# Nanobody designs against a terminase

The target is a terminase from a viral metagenome, possibly a single domain of it.

Target sequence: MEDLILAKAGLGTIANSCQEEGMDTPEWVVDKLTLVSAEITNRNRADLQKRLRMLRAQEMADATPSERRRKRAQEIAELEKKLG

Starting nanobody, numbered sequentially along the chain: QVQLVESGGGLVQAGDSLRLSCAASGRLGDGVLIGWFRQALGKEREFVAVILWSEGVTYYTDSVKGRFTISRDNAKNTVYLQMNSLKPEDTAVYYCARNGPVLSLSVRNEEFYAYWGQGTQVTVSS

All structures and binding outcomes here are computed, and none is measured in an experiment.

## Design 1: L52->A and V57->D

With L52->A and V57->D in the nanobody's CDR2, predicted binding heads sharply downward. In the parent, meaning the best design so far, L52 rests against target K8, and V57 against target M1, I5, I40 and N44. The variant cannot be placed reliably. Shrinking one hydrophobic side chain and charging another probably undermines this largely nonpolar patch, though their effects cannot be separated.

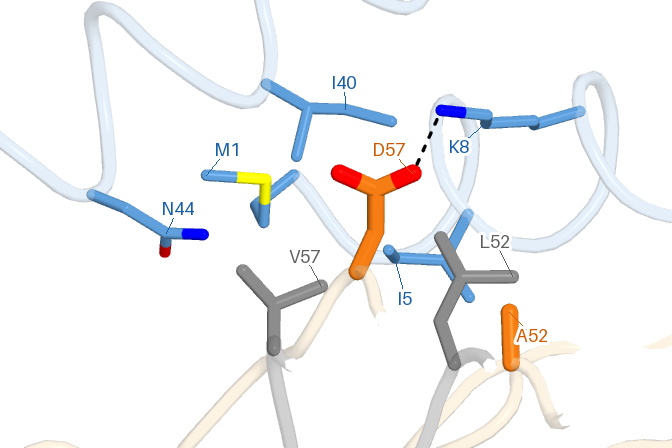
L52->A and V57->D near target M1, I5, K8, I40 and N44, with old side chains gray, new ones orange and target residues blue. Throughout, dashed lines are the polar contacts of just the one model drawn; the discussion ignores those that don't recur across predictions.

## Design 2: L33->F and S104->I

What happens to modelled binding with L33->F and S104->I is that it goes down. In CDR1, binder L33 touches target A9, whereas F33 also reaches I5 and K8. CDR3's S104 grazes target L6, but I104 finds no lasting partner. The pose shifts, and binder V57 leaves target M1 and I5, so the larger ring may gain its contacts at the expense of others.

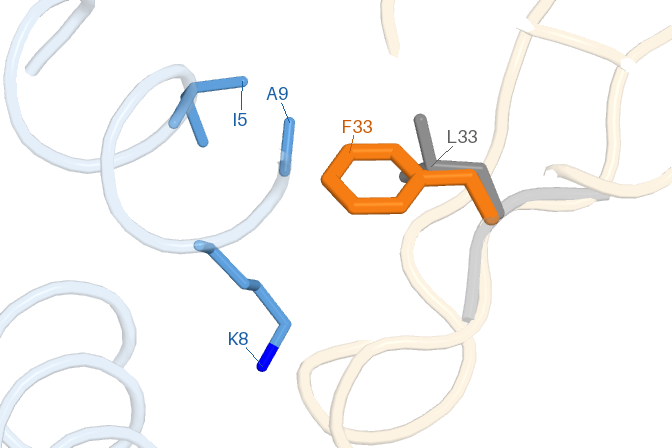
L33->F beside target I5, K8 and A9, with the old binder laid onto the new pose.

## Design 3: G31->K

The predicted interaction between the target and the G31->K variant suffers badly, and no dependable pose emerges. G31, in CDR1, lies lightly against target K8, A9 and G12. Lysine probably lacks room so close to the helix, and it would also bring positive charge near target K8.

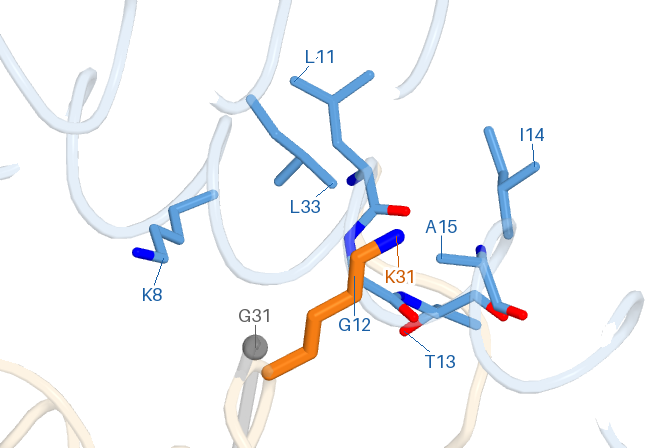
G31->K laid onto the parent's pose, near target K8, G12, T13 and their neighbors.

## Design 4: D30->I and Y59->H

For D30->I with Y59->H, the direction of predicted binding is upward. CDR1's D30 leans on target K8, while I30 meets target L33, a natural hydrophobic partner. In CDR2, H59 preserves the tyrosine's hydrogen bond and packing with target E2. Binder L52 also picks up target I5. Neither mutation can take sole credit, and both are carried into the new parent.

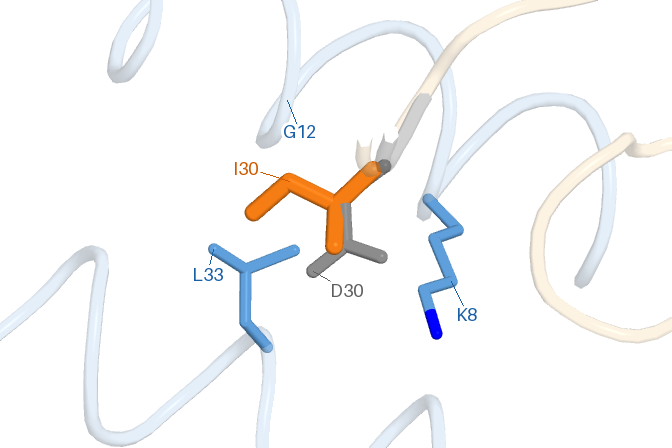
D30->I with target K8, G12 and L33.

## Design 5: I30->T and L52->E

With I30->T and L52->E, computed binding goes down. T30 keeps the contact with target L33 and forms a backbone hydrogen bond to target N16. E52 still touches target K8, but makes no salt bridge and gives up the leucine's contact with I5. Despite new hydrogen bonds elsewhere, a carboxylate may be a poor fit beside this nonpolar surface.

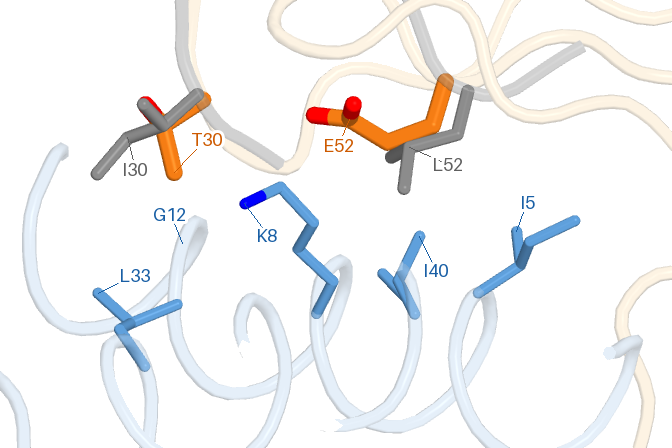
I30->T and L52->E among target I5, K8, G12, L33 and I40.

## Design 6: F112->V

The modelled interaction between the target and the F112->V variant suffers. F112, in CDR3, covers target L6 and A9, which valine seems too short to reach consistently. Binder L103 also comes away from target G10 and T13, suggesting that a side chain this small loosens the surrounding loop.

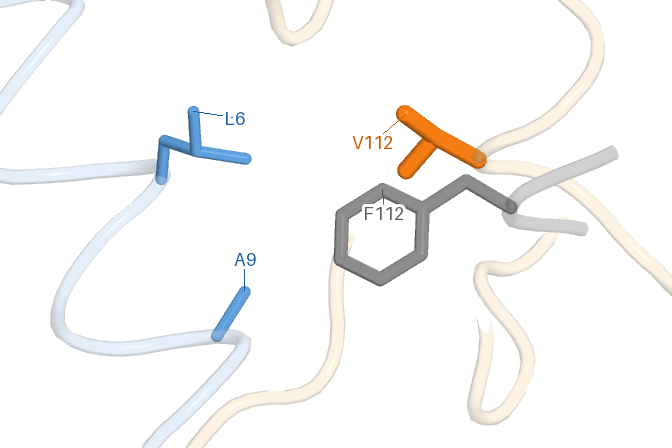
F112->V with target L6 and A9.

## Design 7: G31->W

G31->W sends predicted binding steeply downward. Glycine's light contact with target K8, A9 and G12 gives way to a complex with no reliable arrangement. Since neutral tryptophan fares as poorly as charged lysine, lack of space is the simplest explanation, although the loop may also need glycine's flexibility.

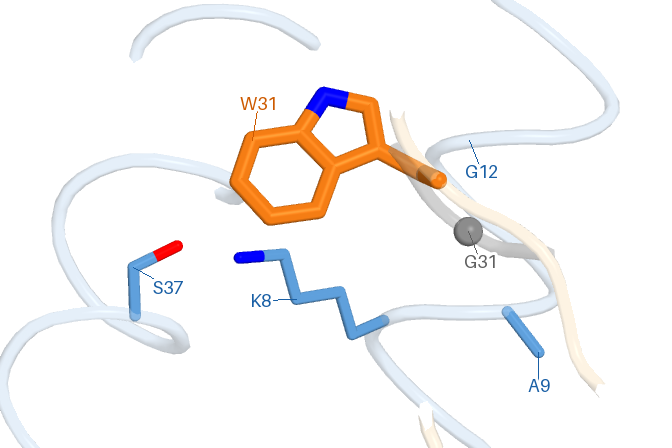
G31->W laid onto the parent's pose, beside target K8, A9, G12 and S37.

## Design 8: S54->D

What happens to predicted binding with S54->D is that it goes up. In CDR2, serine only brushes target K8, whereas aspartate forms a salt bridge with it. With no other change in the contacts, this charge pair is the likely source of the gain. D54 joins the parent.

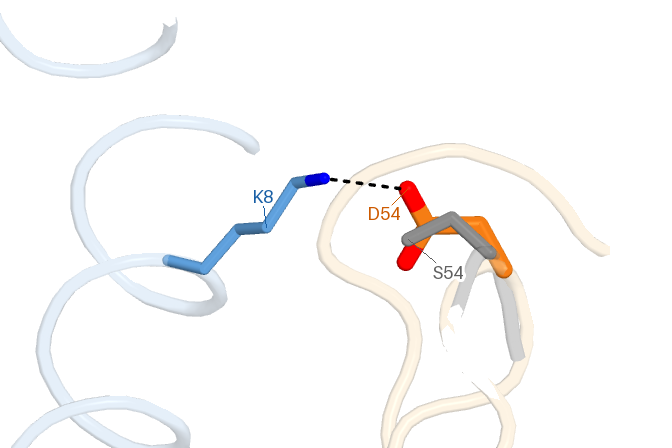
S54->D beside target K8.

## Design 9: D54->Q

The computed interaction with the D54->Q variant suffers heavily. Glutamine loses the salt bridge to target K8 and holds no other contact, and neighboring binder E55 stops packing against that lysine. Together with the serine result, this suggests that a short, negatively charged side chain suits position 54.

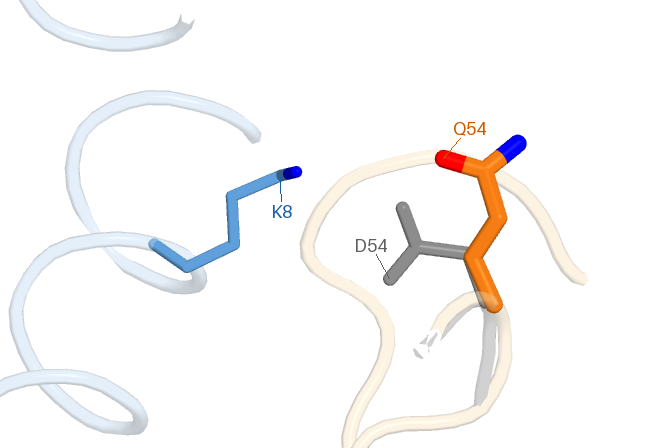
D54->Q beside target K8.

## Design 10: E55->Q and F112->L

For E55->Q with F112->L, predicted binding moves upward. CDR2's E55 has a salt bridge to target K8 and packs against K8 and I40. Q55 instead hydrogen-bonds to target K8, T41 and the backbone of S37, while resting on S37 and I40. Unlike a carboxylate, its amide can both donate and accept hydrogen bonds.

L112 only skims target L6, where phenylalanine covers L6 and A9, and binder L103 loses target T13. The contacts point to Q55 as the helpful change, but neither mutation is tested alone. Both enter the parent.

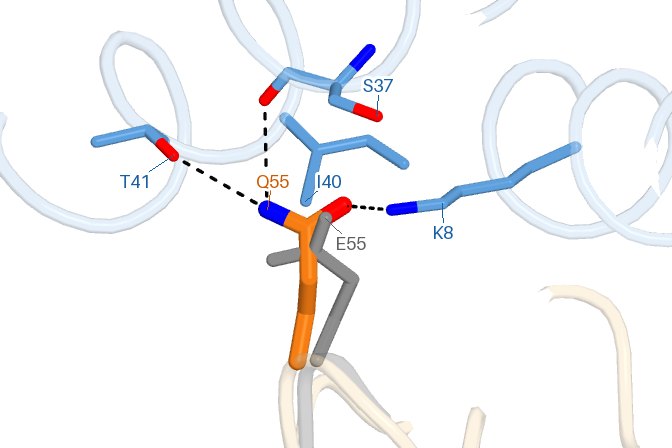
E55->Q with target K8, S37, I40 and T41.

## Design 11: Q55->L and L112->T

With Q55->L and L112->T, expected binding goes down. L55 fits against target K8, S37 and I40 but cannot make the amide's hydrogen bonds, and T112 loses the faint contact with target L6. Binder L103 and R108 gain packing, while L52 slips off target I5. Filling the space at position 55 may be insufficient without the polar links.

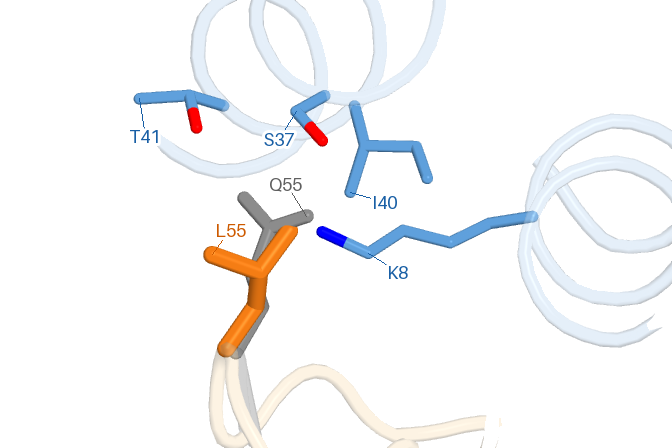
Q55->L with target K8, S37, I40 and T41.

## Design 12: H59->V

The predicted interaction between the target and the H59->V variant is essentially unaffected, so H59 stays. Valine still touches target E2 but drops the hydrogen bond. Binder I30 and L112 gain packing as L52 and V57 lose some. The hydrogen bond appears dispensable, or these adjustments offset its loss.

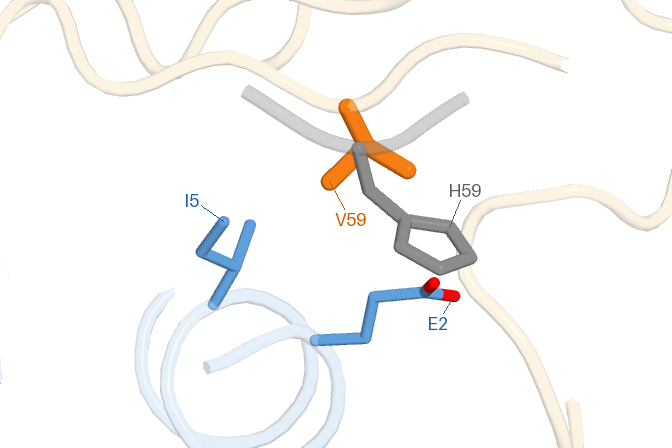
H59->V near target E2 and I5.

## Design 13: Q55->T and V107->R

Q55->T and V107->R take modelled binding far downward. The shorter T55 loses glutamine's hydrogen bonds and only grazes target K8. In CDR3, V107 lies against target E2, I5 and L6, while R107 gives up L6 and gains a salt bridge and a backbone hydrogen bond with E2. Binder L33, L52 and V57 each lose some packing too. The new charge pair apparently cannot make up for these losses.

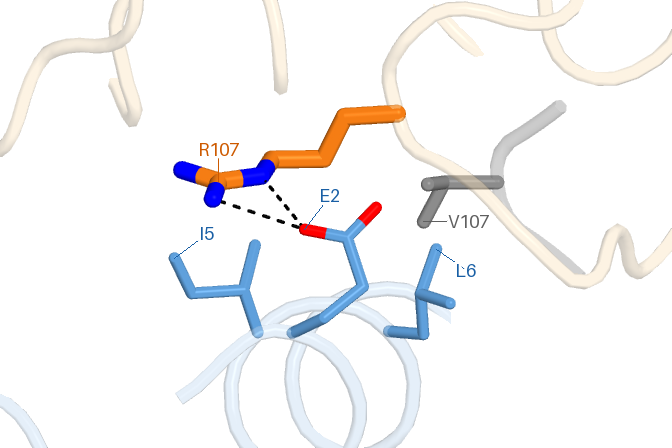
V107->R with target E2, I5 and L6.

## Design 14: I30->T and S106->V

What happens to predicted binding with I30->T and S106->V is that it falls a long way. T30 still meets target L33 but lacks the backbone hydrogen bond that I30 makes to target N16 in this parent. In CDR3, V106 is as marginal against target E2 and L6 as the serine. These small differences do not explain so large a drop.

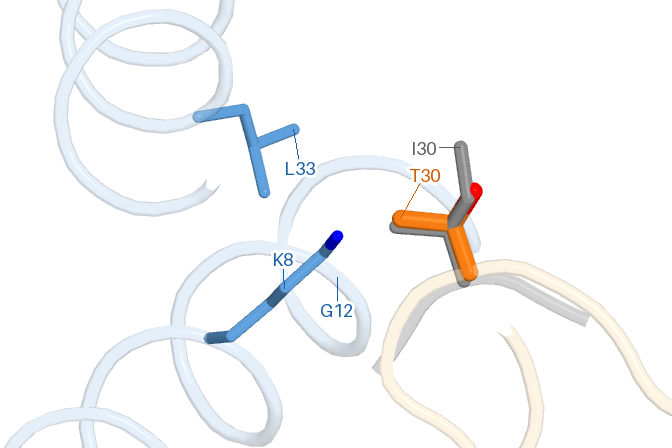
I30->T with target K8, G12 and L33.

## Design 15: L52->N and D54->E

The modelled interaction with the L52->N and D54->E variant suffers severely, and the nanobody adopts a different pose. N52 abandons the leucine's partners, target I5 and K8, and just brushes target I14 and W28. E54 keeps the negative charge but loses the salt bridge to K8. Either polarity at 52 or extra length at 54 could be responsible.

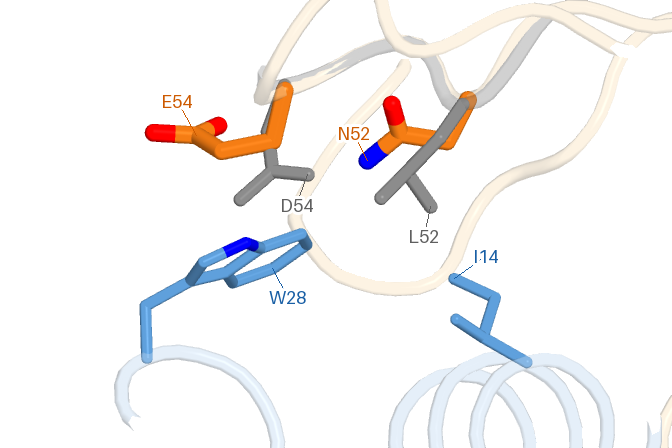
L52->N and D54->E near target I14 and W28, with the old binder laid onto the new pose.

## Design 16: I30->T and L33->W

For I30->T with L33->W, predicted binding runs sharply downward, with no trustworthy pose. In the parent, I30 engages target N16 and L33, and the binder's own L33 sits on target I5 and A9. Tryptophan may be too bulky there, in keeping with the shift seen in the phenylalanine design. However, every design containing T30 also declines, so the cause stays open.

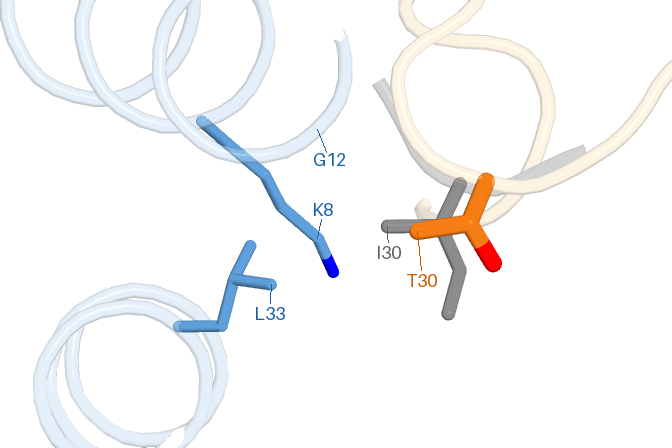
I30->T laid onto the parent's pose, with target K8, G12 and L33.

## Design 17: Q55->R

With Q55->R, computed binding goes down steeply. The hydrogen bonds to target K8, S37 and T41 disappear, and the nanobody settles elsewhere, with R55 against target W28. A long, positive side chain probably fits poorly beside target K8, where it could also compete for binder D54.

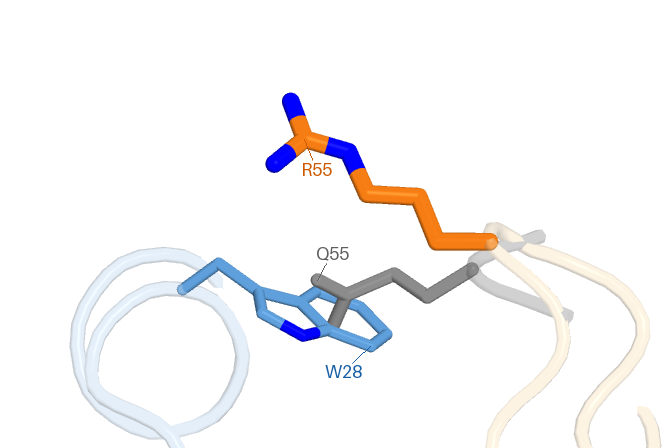
Q55->R near target W28, with the old binder laid onto the new pose.

## Design 18: L33->I and L105->V

The predicted interaction with the L33->I and L105->V variant is about the same, and the parent is kept. Binder I33 holds target A9 but loses I5, while L103 regains target T13. In CDR3, V105 skims target L6 just as leucine does. Both positions seem to tolerate these conservative aliphatic swaps.

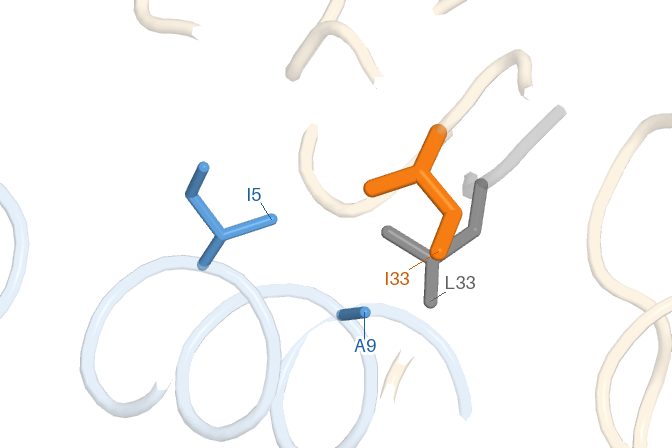
L33->I with target I5 and A9.

## Design 19: R27->S and S104->V

For R27->S with S104->V, predicted binding shows no clear direction, and neither mutation is kept. CDR1's R27 only brushes target Q19, and serine loses that contact. V104, like S104, lies lightly against target L6. Both sites appear too peripheral for these changes to matter.

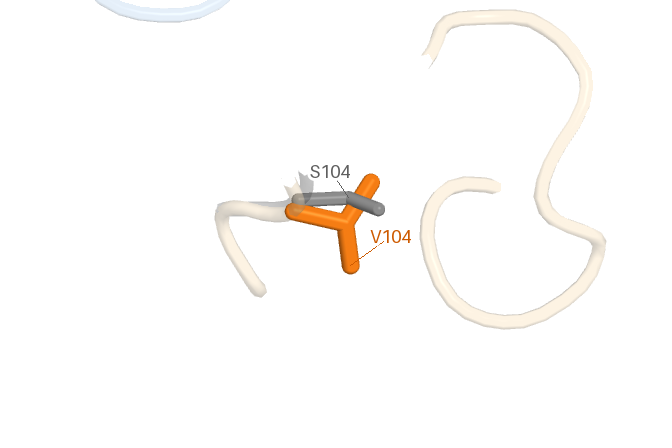
S104->V, with no target residue close enough to be drawn.

## The resulting nanobody

Design 10 is the best overall, carrying D30->I, S54->D, E55->Q, Y59->H and F112->L. Its interface is modelled with confidence, and its predicted binding is far better than that of the starting nanobody.

Final sequence: QVQLVESGGGLVQAGDSLRLSCAASGRLGIGVLIGWFRQALGKEREFVAVILWDQGVTHYTDSVKGRFTISRDNAKNTVYLQMNSLKPEDTAVYYCARNGPVLSLSVRNEELYAYWGQGTQVTVSS

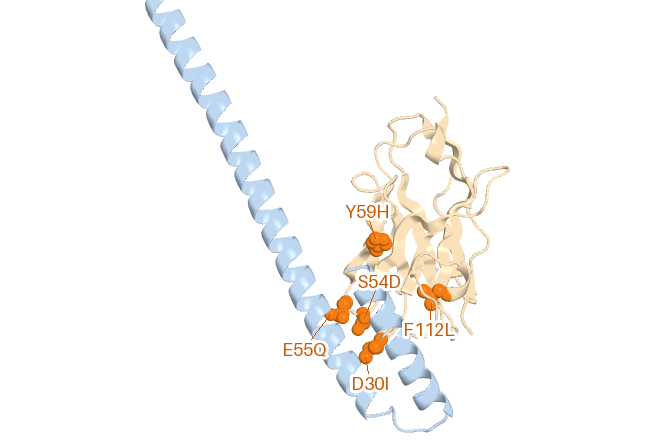
The whole final complex, with the target pale blue, the binder pale orange and side chains that differ from the start as orange spheres.

## What this target wants from a binder

The predictions favor a polar network around target K8: a short acid at binder position 54 for the salt bridge, and glutamine at 55 to link target K8, S37 and T41.

Around that network, they favor moderately sized aliphatic side chains. Binder L52 and V57 cover target I5 and its surroundings, L33 or I33 meets target A9, and I30 meets target L33. In CDR3, V107 lies on target I5 and L6, and L103 on target G10. Target E2 pairs with binder H59 and R108, though the hydrogen bond from 59 seems optional. Positions 27, 104 and 105 tolerate the swaps made in the last designs.

The predictions argue against replacing binder G31 with a large residue, and against glutamine at 54, arginine at 55 or valine at 112. Aromatics at 33, small or polar residues at 52, threonine at 30 and charge at 57 also look unfavorable, though that evidence comes only from paired mutations.